Ferrous iron transport protein A, a small bacterial protein, offers an antibody an awkward mixture of surfaces. The targeted site centers on a loop running from Leu44 to Pro51, where the broad aromatic ring of Trp49 sits among polar neighbors such as Asn45, His46, Ser47 and Ser50, with Arg48 adding positive charge. Beside it lies a greasier patch, Leu53, Ala65 and Ile66, interrupted by the charged Lys63. A binder had to cover the hydrophobic surface while also satisfying the loop's exposed backbone. All structures and binding outcomes described here were computed, not measured in a laboratory.

The target sequence was: MKILSLNLVTSGIPHKIVEIKSGLEARKKLLAMGIHVGDAIIKLNHSRWSPVLIRNVTTRSSKIAIGQGLASKILVGDDQL

The starting antibody, with heavy chain (HC) and light chain (LC) each numbered sequentially, was: VH: QVQLVQSGAEVRKPGASVTVSCKTSGYTFLYYAVVWVRQAPGQGLEWMGVINPLDGKTYFAQKFKGRVTLTRDTSTSTVFMELSSLRSDDTAIYYCAREIDLSENAGEDLLKMFWGQGTLVTVSS VL: DIVMTQSPLSLPVTPGEAASISCRSSQSLVNGNGNNDLDWYLQKPGQSPQLLIYLASKRATGVPHRFSGSGSGTEFTLKISRVEAEDVGVYYCMQADESYTFGQGTKVEIK

Folding the sequences together gives this model.
């Protein structure tokens, strides 16, 4: 299993969140957005400067926008889904 | 329909500042960065910087650091570019553009760079 | 700053002929993922620029297959296999590694 940060991962295919490398404040933000370790997510865009857009497949969410800095702290498994 | 509508032409003297606004519509403002590019008369394109409207973070070309400021107003979906300490070689058309979504699943929206109409800024003494 | 150098700066072509534009960067454009952060844009007369190629070789959605990009590291090429009248304009390479830098532009025109 290859682990990548969310901002670098391939769009259009599901990935599993394996770790969130951030402090309490960032973890609270992610929980409020409905984002949990173990969730399957799909990255919806490919951009250099725009927010990272995802859909949480596990929770069947609408689009969630995540800043590039916060996205870089969310680690996903590249080959688990 | 995606639109970026810029404020009108400006004339300034050297040493002054100018602000160009870029009002967006037809898309979710917070989802796309806005880039700024200028083009002097008869010259090529020059990238100036970018703003992420979600968090207000900015990045600038080295040439413009210290002179350019990008801000946004999320309530009006508008980006503002201020260029200070103007020189005669700052005379150019200034463009805002929505960053493109390069994803392969963009659907019938063909890959389009959505640009403002441009704002001529003339700096003369 | 990364300097982008295009050649030729002017390229008169006959419709139906192939065209080739080169772009050289002052340093490698290979990013942390192994991709080349090099894009190609076309600015048609009186229009805003439009993206043709990203990551050196990938065509933007809706761009005709007669446009192709190649190259790696510091040397890149845009090819048009059969130029059409609608392809006239100024072509720019742009590095997108750390901050953006455009090449000088190559004016393609019908002779």
């Amino acid at each position: 299993m290859k682990i990548l940060s969310l901002n670098l991962v391939t769009s259009g295919i599901p990935h599993k969140i394996v770790e969130i490398k951030s402090g309490l404040e960032a973890r609270k933000k992610l929980l409020a957005m409905g984002i949990h370790v173990g969730d399957a997510i799909i990255k919806l865009n490919h951009s250099r400067w725009s927010p990272v857009l995802i859909r949480n497949v596990t929770t069947r969410s609408s689009k969630i926008a995540i800043g590039q800095g916060l996205a870089s702290k969310i680690l996903v498994g590249d080959d688990q889904l | 329909q995606v639109q970026l509508v810029q404020s009108g032409a400006e004339v300034r003297k050297p040493g002054a500042s100018v602000t160009v606004s870029c009002k967006t519509s037809g898309y979710t403002f917070l989802y796309y960065a806005v880039v700024w590019v200028r083009q002097a008369p008869g010259q090529g394109l020059e990238w100036m910087g970018v703003i992420n409207p979600l968090d207000g973070k900015t990045y600038f070309a080295q040439k413009f650091k210290g002179r350019v400021t990008l801000t946004r107003d999320t309530s009006t979906s508008t980006v503002f570019m201020e260029l200070s300490s103007l020189r005669s070689d700052d005379t150019a058309i200034y463009y805002c553009a929505r960053e493109i979504d390069l994803s392969e699943n963009a659907g019938e929206d063909l890959l389009k760079m959505f640009w403002g109409q441009g704002t001529l800024v003339t700096v003369s003494s | 700053d990364i300097v982008m150098t295009q050649s030729p700066l002017s390229l008169p072509v006959t419709p139906g002929e192939a065209a080739s534009i080169s772009c050289r960067s002052s340093q490698s454009l290979v990013n942390g993922n192994g991709n080349n952060d090099l894009d190609w844009y076309l600015q048609k007369p009186g229009q805003s620029p439009q993206l043709l190629i990203y990551l050196a070789s990938k065509r933007a959605t809706g761009v005709p297959h007669r446009f192709s990009g190649s190259g790696s590291g510091t040397e890149f090429t845009l090819k048009i296999s059969r130029v059409e009248a609608e392809d006239v304009g100024v072509y720019y390479c742009m590095q997108a590694d750390e901050s953006y830098t455009f090449g000088q532009g190559t004016k393609v025109e019908i002779k």

In this starting model, HC Tyr31 covered target Leu53, Lys63 and Ala65, while HC Leu54 lay against Pro51, Ala65 and Ile66. HC Ala33, Val50 and Tyr59 and LC Tyr100 packed against Trp49. The side chain of HC Glu99 hydrogen-bonded to the backbone of Arg48, Trp49 and Ser50. This antibody served as the first reference.

The first mutant carried two HC substitutions, Val50Ile and Asp55Phe, and its affinity for the target was predicted to decrease. Ile50 still packed on target Trp49, as Val50 had. Asp55 had only grazed Gly67, and Phe55 found no lasting contact at all, while HC Ala33 lost its packing on Ser50. The bulky, hydrophobic Phe probably gained nothing to offset its exposure, though the pair was not separated. The reference stayed unchanged.

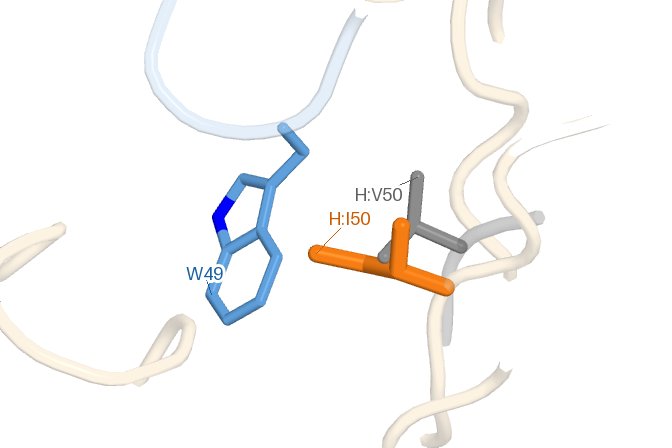
HC Val50Ile beside target Trp49, with the old side chain in gray, the new one in orange and the target in blue. Each close-up shows one of several predicted models, with close polar atoms joined by dashes; a bond that most other predictions lack is treated as absent in the text.

The next mutant, HC Leu102Tyr, was classified by prediction as affinity-enhancing relative to the reference. Residue 102 sat in the third HC loop, where its backbone paired with that of target His46 and its side chain packed on the same residue. Both interactions survived the substitution. The larger aromatic side chain may have suited His46 better than Leu did. Tyr102 was carried forward into the new reference.

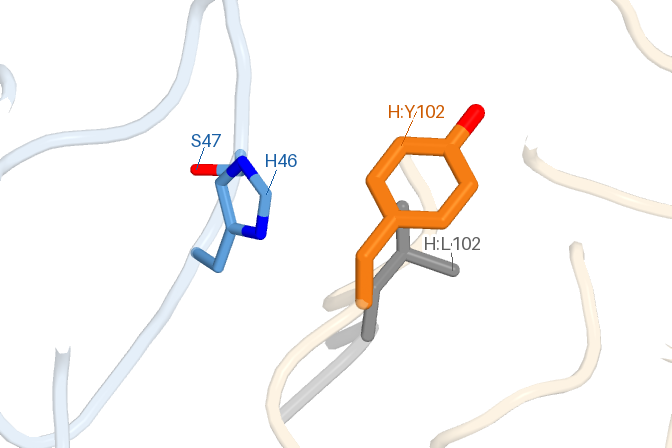
HC Leu102Tyr near target His46 and Ser47.

A triple mutant combined HC Tyr59Phe, HC Glu99Ser and LC Ala96Thr, and in the predictions it underperformed the reference by a wide margin. Phe59 kept the packing on target Trp49, but Ser99 lost every steady contact that Glu99 had made with Ser47, Arg48, Trp49 and Ser50. LC Thr96 also lost a marginal touch on Arg48. The whole pose shifted, and HC Asn52 gave up its hydrogen bond to the Trp49 backbone. The short Ser probably could not replace Glu's reach and charge, although three substitutions shared the result. The reference was kept.

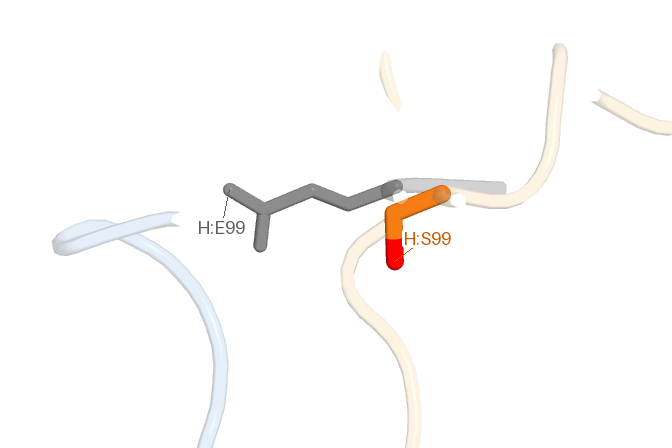
HC Glu99Ser, with the old binder laid onto the new pose; no target residue is close enough to be drawn.

For LC Asn35Gln, the model output was essentially unaltered binding to the target. Asn35, in the first LC loop, had only brushed target His46, and Gln35 did the same. HC Ser103 gained a side-chain hydrogen bond to the His46 backbone, with no clear predicted benefit. Lengthening one amide side chain into another probably mattered little at such a marginal contact. Asn35 remained in the reference.

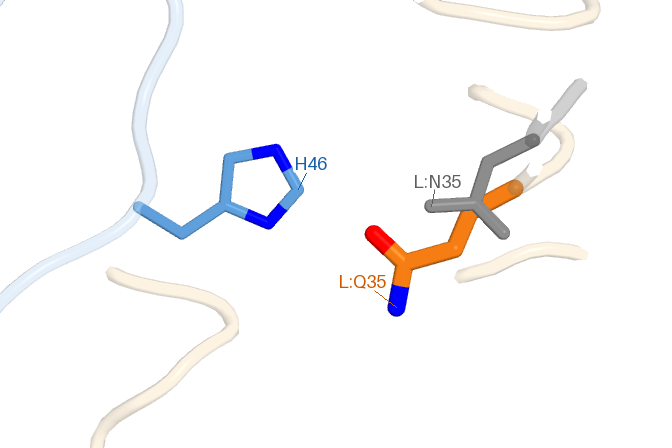
LC Asn35Gln near target His46.

It was the LC Ala96Asp mutant whose binding was assessed next, and that binding was predicted to be far weaker than the reference's. Ala96 had lightly touched target Arg48, whereas Asp96 held no steady contact, so its negative charge found no partner there. The pose shifted. HC Tyr32 gained packing on Leu53 and a hydrogen bond to Lys63, but HC Glu99 lost its hydrogen bonds to the backbone of Arg48 and Trp49. Those losses plausibly outweighed the gains. Ala96 was retained.

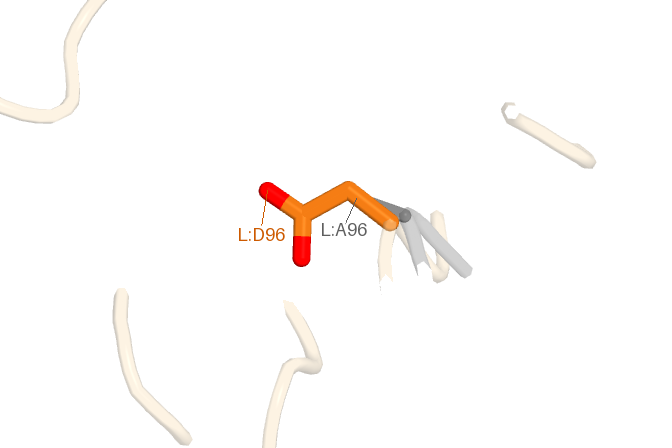
LC Ala96Asp, with the old binder laid onto the new pose; no target residue is close enough to be drawn.

With HC Tyr31Arg, Tyr32His and Ala33Tyr made together, the binder was predicted to end up binding much worse. In the reference, Tyr31 covered target Leu53, Lys63 and Ala65, and the small Ala33 packed on Trp49 and Ser50 while its backbone hydrogen-bonded to Ser50. The model could not place the three new residues reliably, so their contacts could not be compared. Arg31 did bring positive charge toward Lys63, a likely source of repulsion. The reference stood.

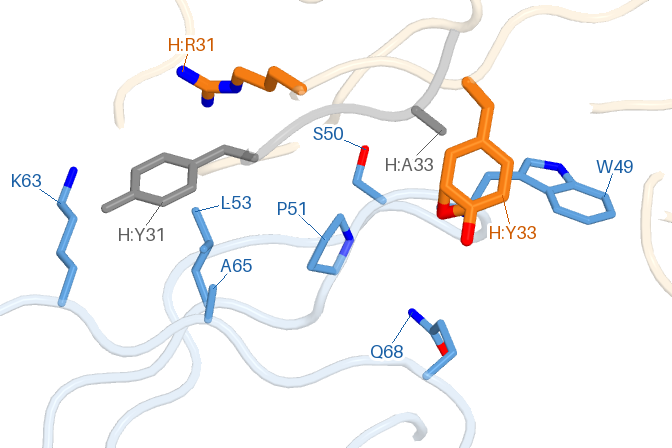
HC Tyr31Arg and Ala33Tyr near target Trp49, Ser50, Pro51, Leu53, Lys63, Ala65 and Gln68.

Another triple HC mutant held Leu30Arg, Asn52Gln and Tyr102Phe, and its affinity was predicted to be maintained. Arg30 grazed target Pro51 as Leu30 had. Gln52 lost Asn52's hydrogen bond to the Trp49 backbone and its packing on Pro51, but packed on Trp49 instead. Phe102 kept the backbone pairing with His46 and spread onto Ser47 and Arg48. Since Phe retained the aromatic ring, the hydroxyl of Tyr102 may not have been essential, though compensation among the three could not be excluded. None was adopted.

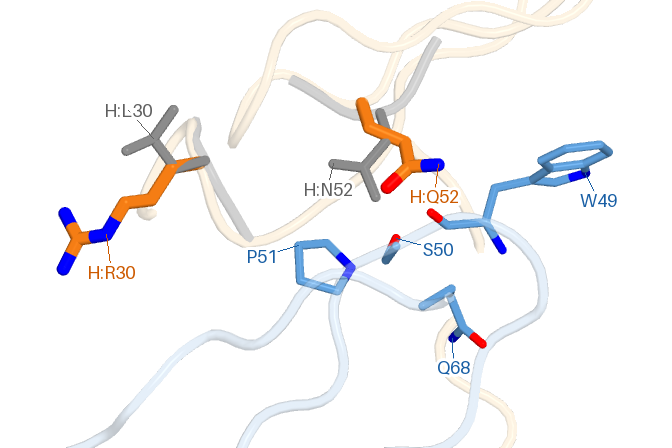
HC Leu30Arg and Asn52Gln near target Trp49, Ser50, Pro51 and Gln68.

The mutant joining HC Leu54Tyr, HC Tyr102Ser and LC Asp37Gln was classified by prediction as strongly affinity-reducing. Tyr54 still packed on target Pro51 and Ala65 but lost Ile66, which Leu54 had covered. At position 102, the backbone pairing moved from His46 to Leu44, and the side-chain packing on His46 disappeared. LC Gln37 added only a glancing touch on His46. Small, polar Ser probably could not replace an aromatic side chain, but the individual contributions remained unresolved. The reference did not change.

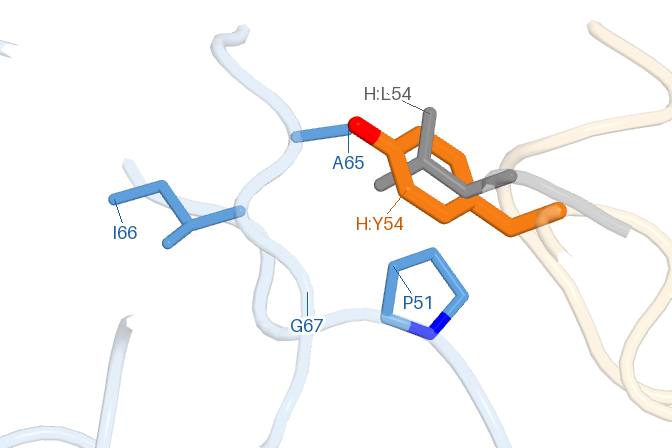
HC Leu54Tyr near target Pro51, Ala65, Ile66 and Gly67.

The LC Asp97Gly mutant was predicted to parallel the reference in its binding to the target. Position 97, in the third LC loop, hydrogen-bonded to target Arg48 through its backbone, and Gly97 preserved that bond. Because the side chain was not the contacting group, removing its charge probably cost little. Asp97 stayed in place.

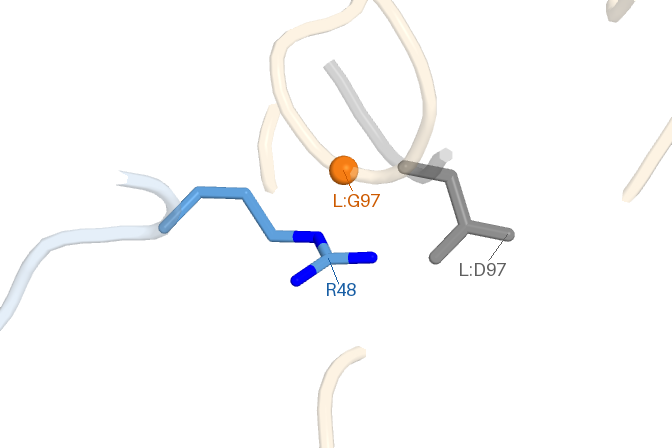
LC Asp97Gly near target Arg48.

For the HC combination Tyr31Asp, Tyr59Gln and Tyr102Leu, the model output was severely impaired binding to the target. Asp31 formed a salt bridge with target Lys63 and still packed on Leu53, but it lost Ala65. Gln59 still packed on Trp49, and Leu102 kept both interactions with His46. One salt bridge probably did not repay the loss of three aromatic side chains, although the blame could not be divided among them. All three Tyr residues remained.

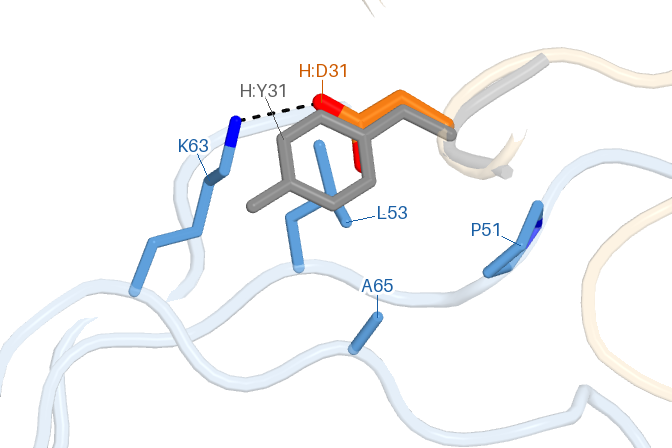
HC Tyr31Asp near target Pro51, Leu53, Lys63 and Ala65.

It was the mutant with HC Val34Ile, LC Gly32Lys and LC Ser99Gly whose binding was examined next, and that binding was predicted to be stronger than the reference's. The contacts offered no clear explanation. Neither the old nor the new residue at HC 34 or LC 32 touched the target steadily, and both Ser99 and Gly99 merely skimmed Trp49. The credit therefore belonged to the set, not to any one member. All three substitutions entered the reference.

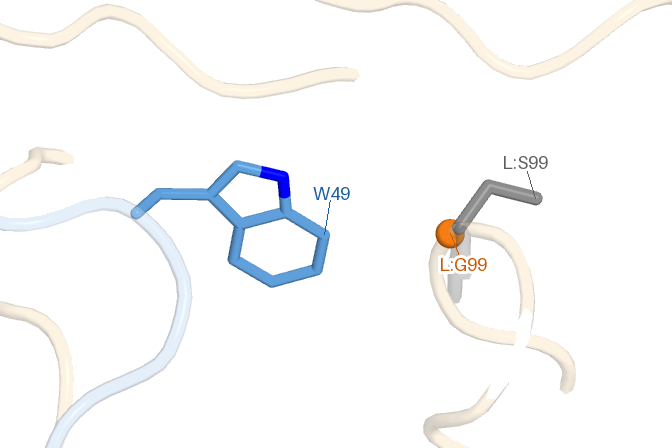
LC Ser99Gly near target Trp49.

As for LC Asn36Ser, the binder was predicted to end up binding about as well as before. Neither Asn36 nor Ser36 made steady contact with the target, so exchanging one polar side chain for a smaller one probably had little to disturb. Asn36 was kept.

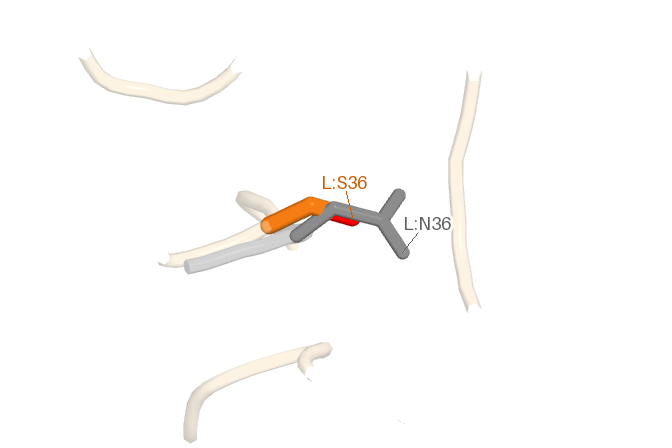
LC Asn36Ser, with the old binder laid onto the new pose; no target residue is close enough to be drawn.

A mutant with two HC substitutions, Asn52Val and Leu110Glu, followed, and its affinity for the target was predicted to increase. Asn52 had hydrogen-bonded to the Trp49 backbone and packed on Pro51; Val52 gave up both and packed on the Trp49 side chain. Residue 110 lacked steady target contact in either form. Elsewhere, the backbone of HC Ile100 gained a hydrogen bond to Ser47, while Ala33 lost packing on Ser50 and Tyr102 lost packing on His46. Hydrophobic Val probably suited the Trp ring, but Glu110 could not be ruled out as a contributor. Both substitutions joined the reference.

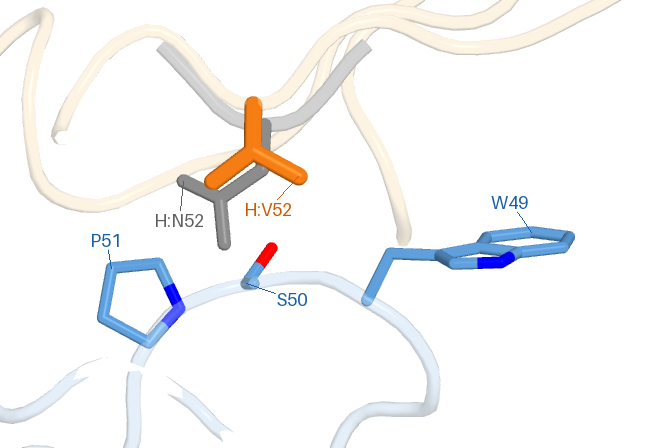
HC Asn52Val near target Trp49, Ser50 and Pro51.

HC Glu99Asn, tested alone, was classified by prediction as strongly affinity-reducing. Glu99 had packed on target Ser47, Arg48 and Trp49 and hydrogen-bonded to the backbone of Arg48, Trp49 and Ser50, as well as to the Ser50 side chain. Asn99 only skimmed Ser47, Trp49 and Ser50. HC Asp101 gained hydrogen bonds to Ser47 and Ser50 but lost its bond to the His46 backbone. Asn is shorter than Glu and uncharged, which probably explained the failure to hold this network. Glu99 was retained.

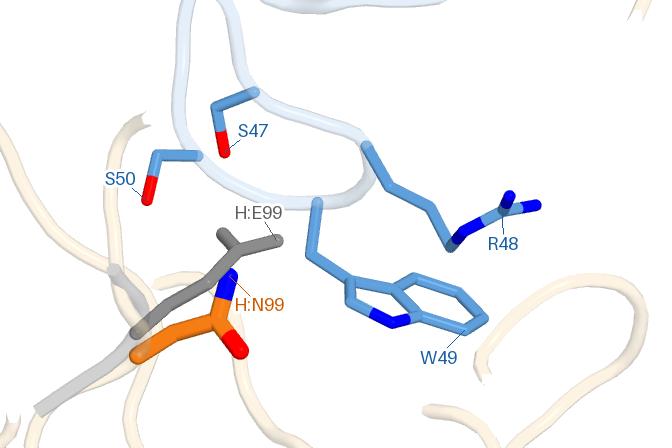
HC Glu99Asn near target Ser47, Arg48, Trp49 and Ser50.

The HC pair Leu30Val and Tyr31Met was predicted to underperform the reference in binding to the target. Val30 grazed Pro51 just as Leu30 had. Met31 still covered target Leu53 and Lys63 but lost Ala65, while HC Tyr102 regained packing on His46. Flexible Met probably made a poorer cover than the Tyr ring, with some doubt left by the second substitution. The reference was unchanged.

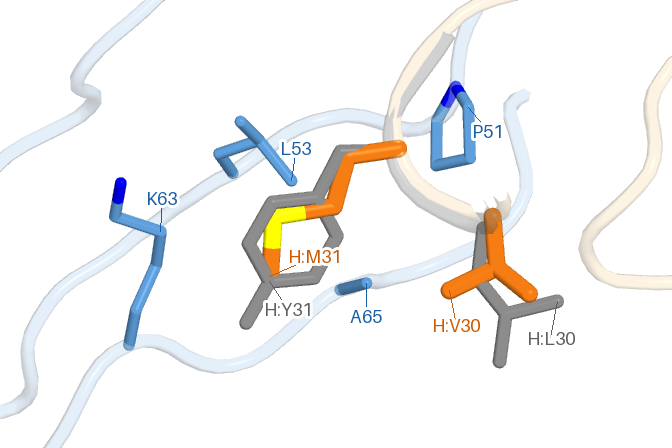
HC Leu30Val and Tyr31Met near target Pro51, Leu53, Lys63 and Ala65.

For HC Ala33Ser, HC Tyr102Leu and LC Gly99Ser together, the model output was greatly impaired binding to the target. Ser33 kept Ala33's packing on Trp49 and its backbone bond to Ser50, and added side-chain hydrogen bonds to the backbone of Trp49 and Ser50. Leu102 kept the backbone pairing with His46, and LC Ser99 grazed Arg48 and Trp49 as Gly99 had. HC Val52 lost its packing on Trp49, but that alone hardly accounted for so large a predicted drop. None of the three was carried forward.

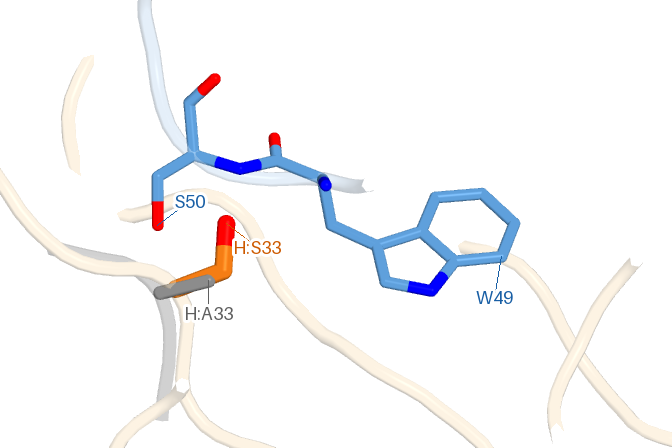
HC Ala33Ser near target Trp49 and Ser50.

It was the HC Asn105Thr mutant whose binding was then assessed, and that binding was predicted to be on par with the reference's. Asn105 had grazed target Ser11, Gly12 and Leu44; Thr105 instead formed a side-chain hydrogen bond to the Leu44 backbone. This polar contact, at the edge of the interface, probably added too little to register. Asn105 was kept.

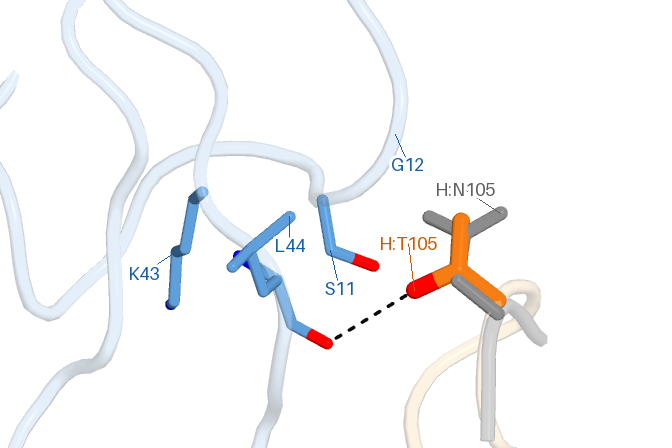
HC Asn105Thr near target Ser11, Gly12, Lys43 and Leu44.

The overall best design was therefore the reference set by HC Asn52Val and Leu110Glu, which also carried HC Leu102Tyr and Val34Ile and LC Gly32Lys and Ser99Gly. It was predicted to bind far better than the starting antibody. Its sequence was: VH: QVQLVQSGAEVRKPGASVTVSCKTSGYTFLYYAIVWVRQAPGQGLEWMGVIVPLDGKTYFAQKFKGRVTLTRDTSTSTVFMELSSLRSDDTAIYYCAREIDYSENAGEDELKMFWGQGTLVTVSS VL: DIVMTQSPLSLPVTPGEAASISCRSSQSLVNKNGNNDLDWYLQKPGQSPQLLIYLASKRATGVPHRFSGSGSGTEFTLKISRVEAEDVGVYYCMQADEGYTFGQGTKVEIK

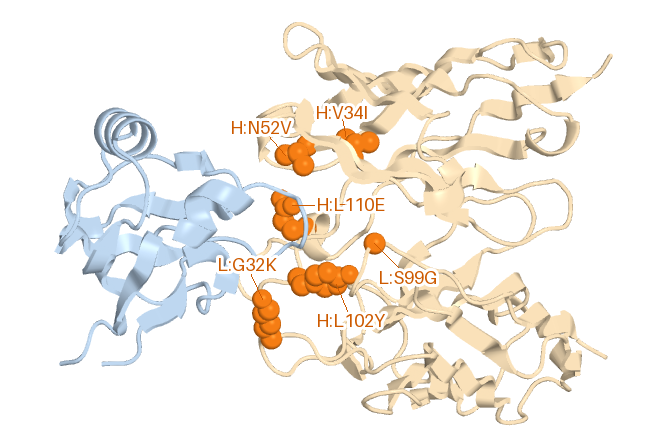
The whole final complex, with the target in pale blue, the binder in pale orange and the side chains that differ from the start as orange spheres.

Taken together, the predictions favored a binder that enclosed target Trp49 and answered the backbone around it. The clearest requirement was a long, negatively charged side chain at HC 99: Asn failed there alone, and Ser failed in company. At HC 102 an aromatic side chain was favored, since Tyr improved on Leu by itself and Phe appeared in a mutant that held level. HC 31 also favored Tyr over the Leu53, Lys63 and Ala65 patch; Arg, Asp and Met all appeared in weaker mutants, though never alone.

Around Trp49, the predictions leaned toward a small Ala at HC 33, Val at HC 50 and 52, and Tyr at HC 59, while Leu at HC 54 suited the neighboring Pro51 and Ala65. The evidence for these came only from combined substitutions. LC 96 was best left as small, uncharged Ala, because Asp alone was sharply unfavorable. LC 35, 36 and 97 and HC 105 tolerated the single changes tried. The predictions thus advised against shortening or neutralizing HC Glu99, placing charge at HC 31 or LC 96, or assuming that an added hydrogen bond or salt bridge would improve binding.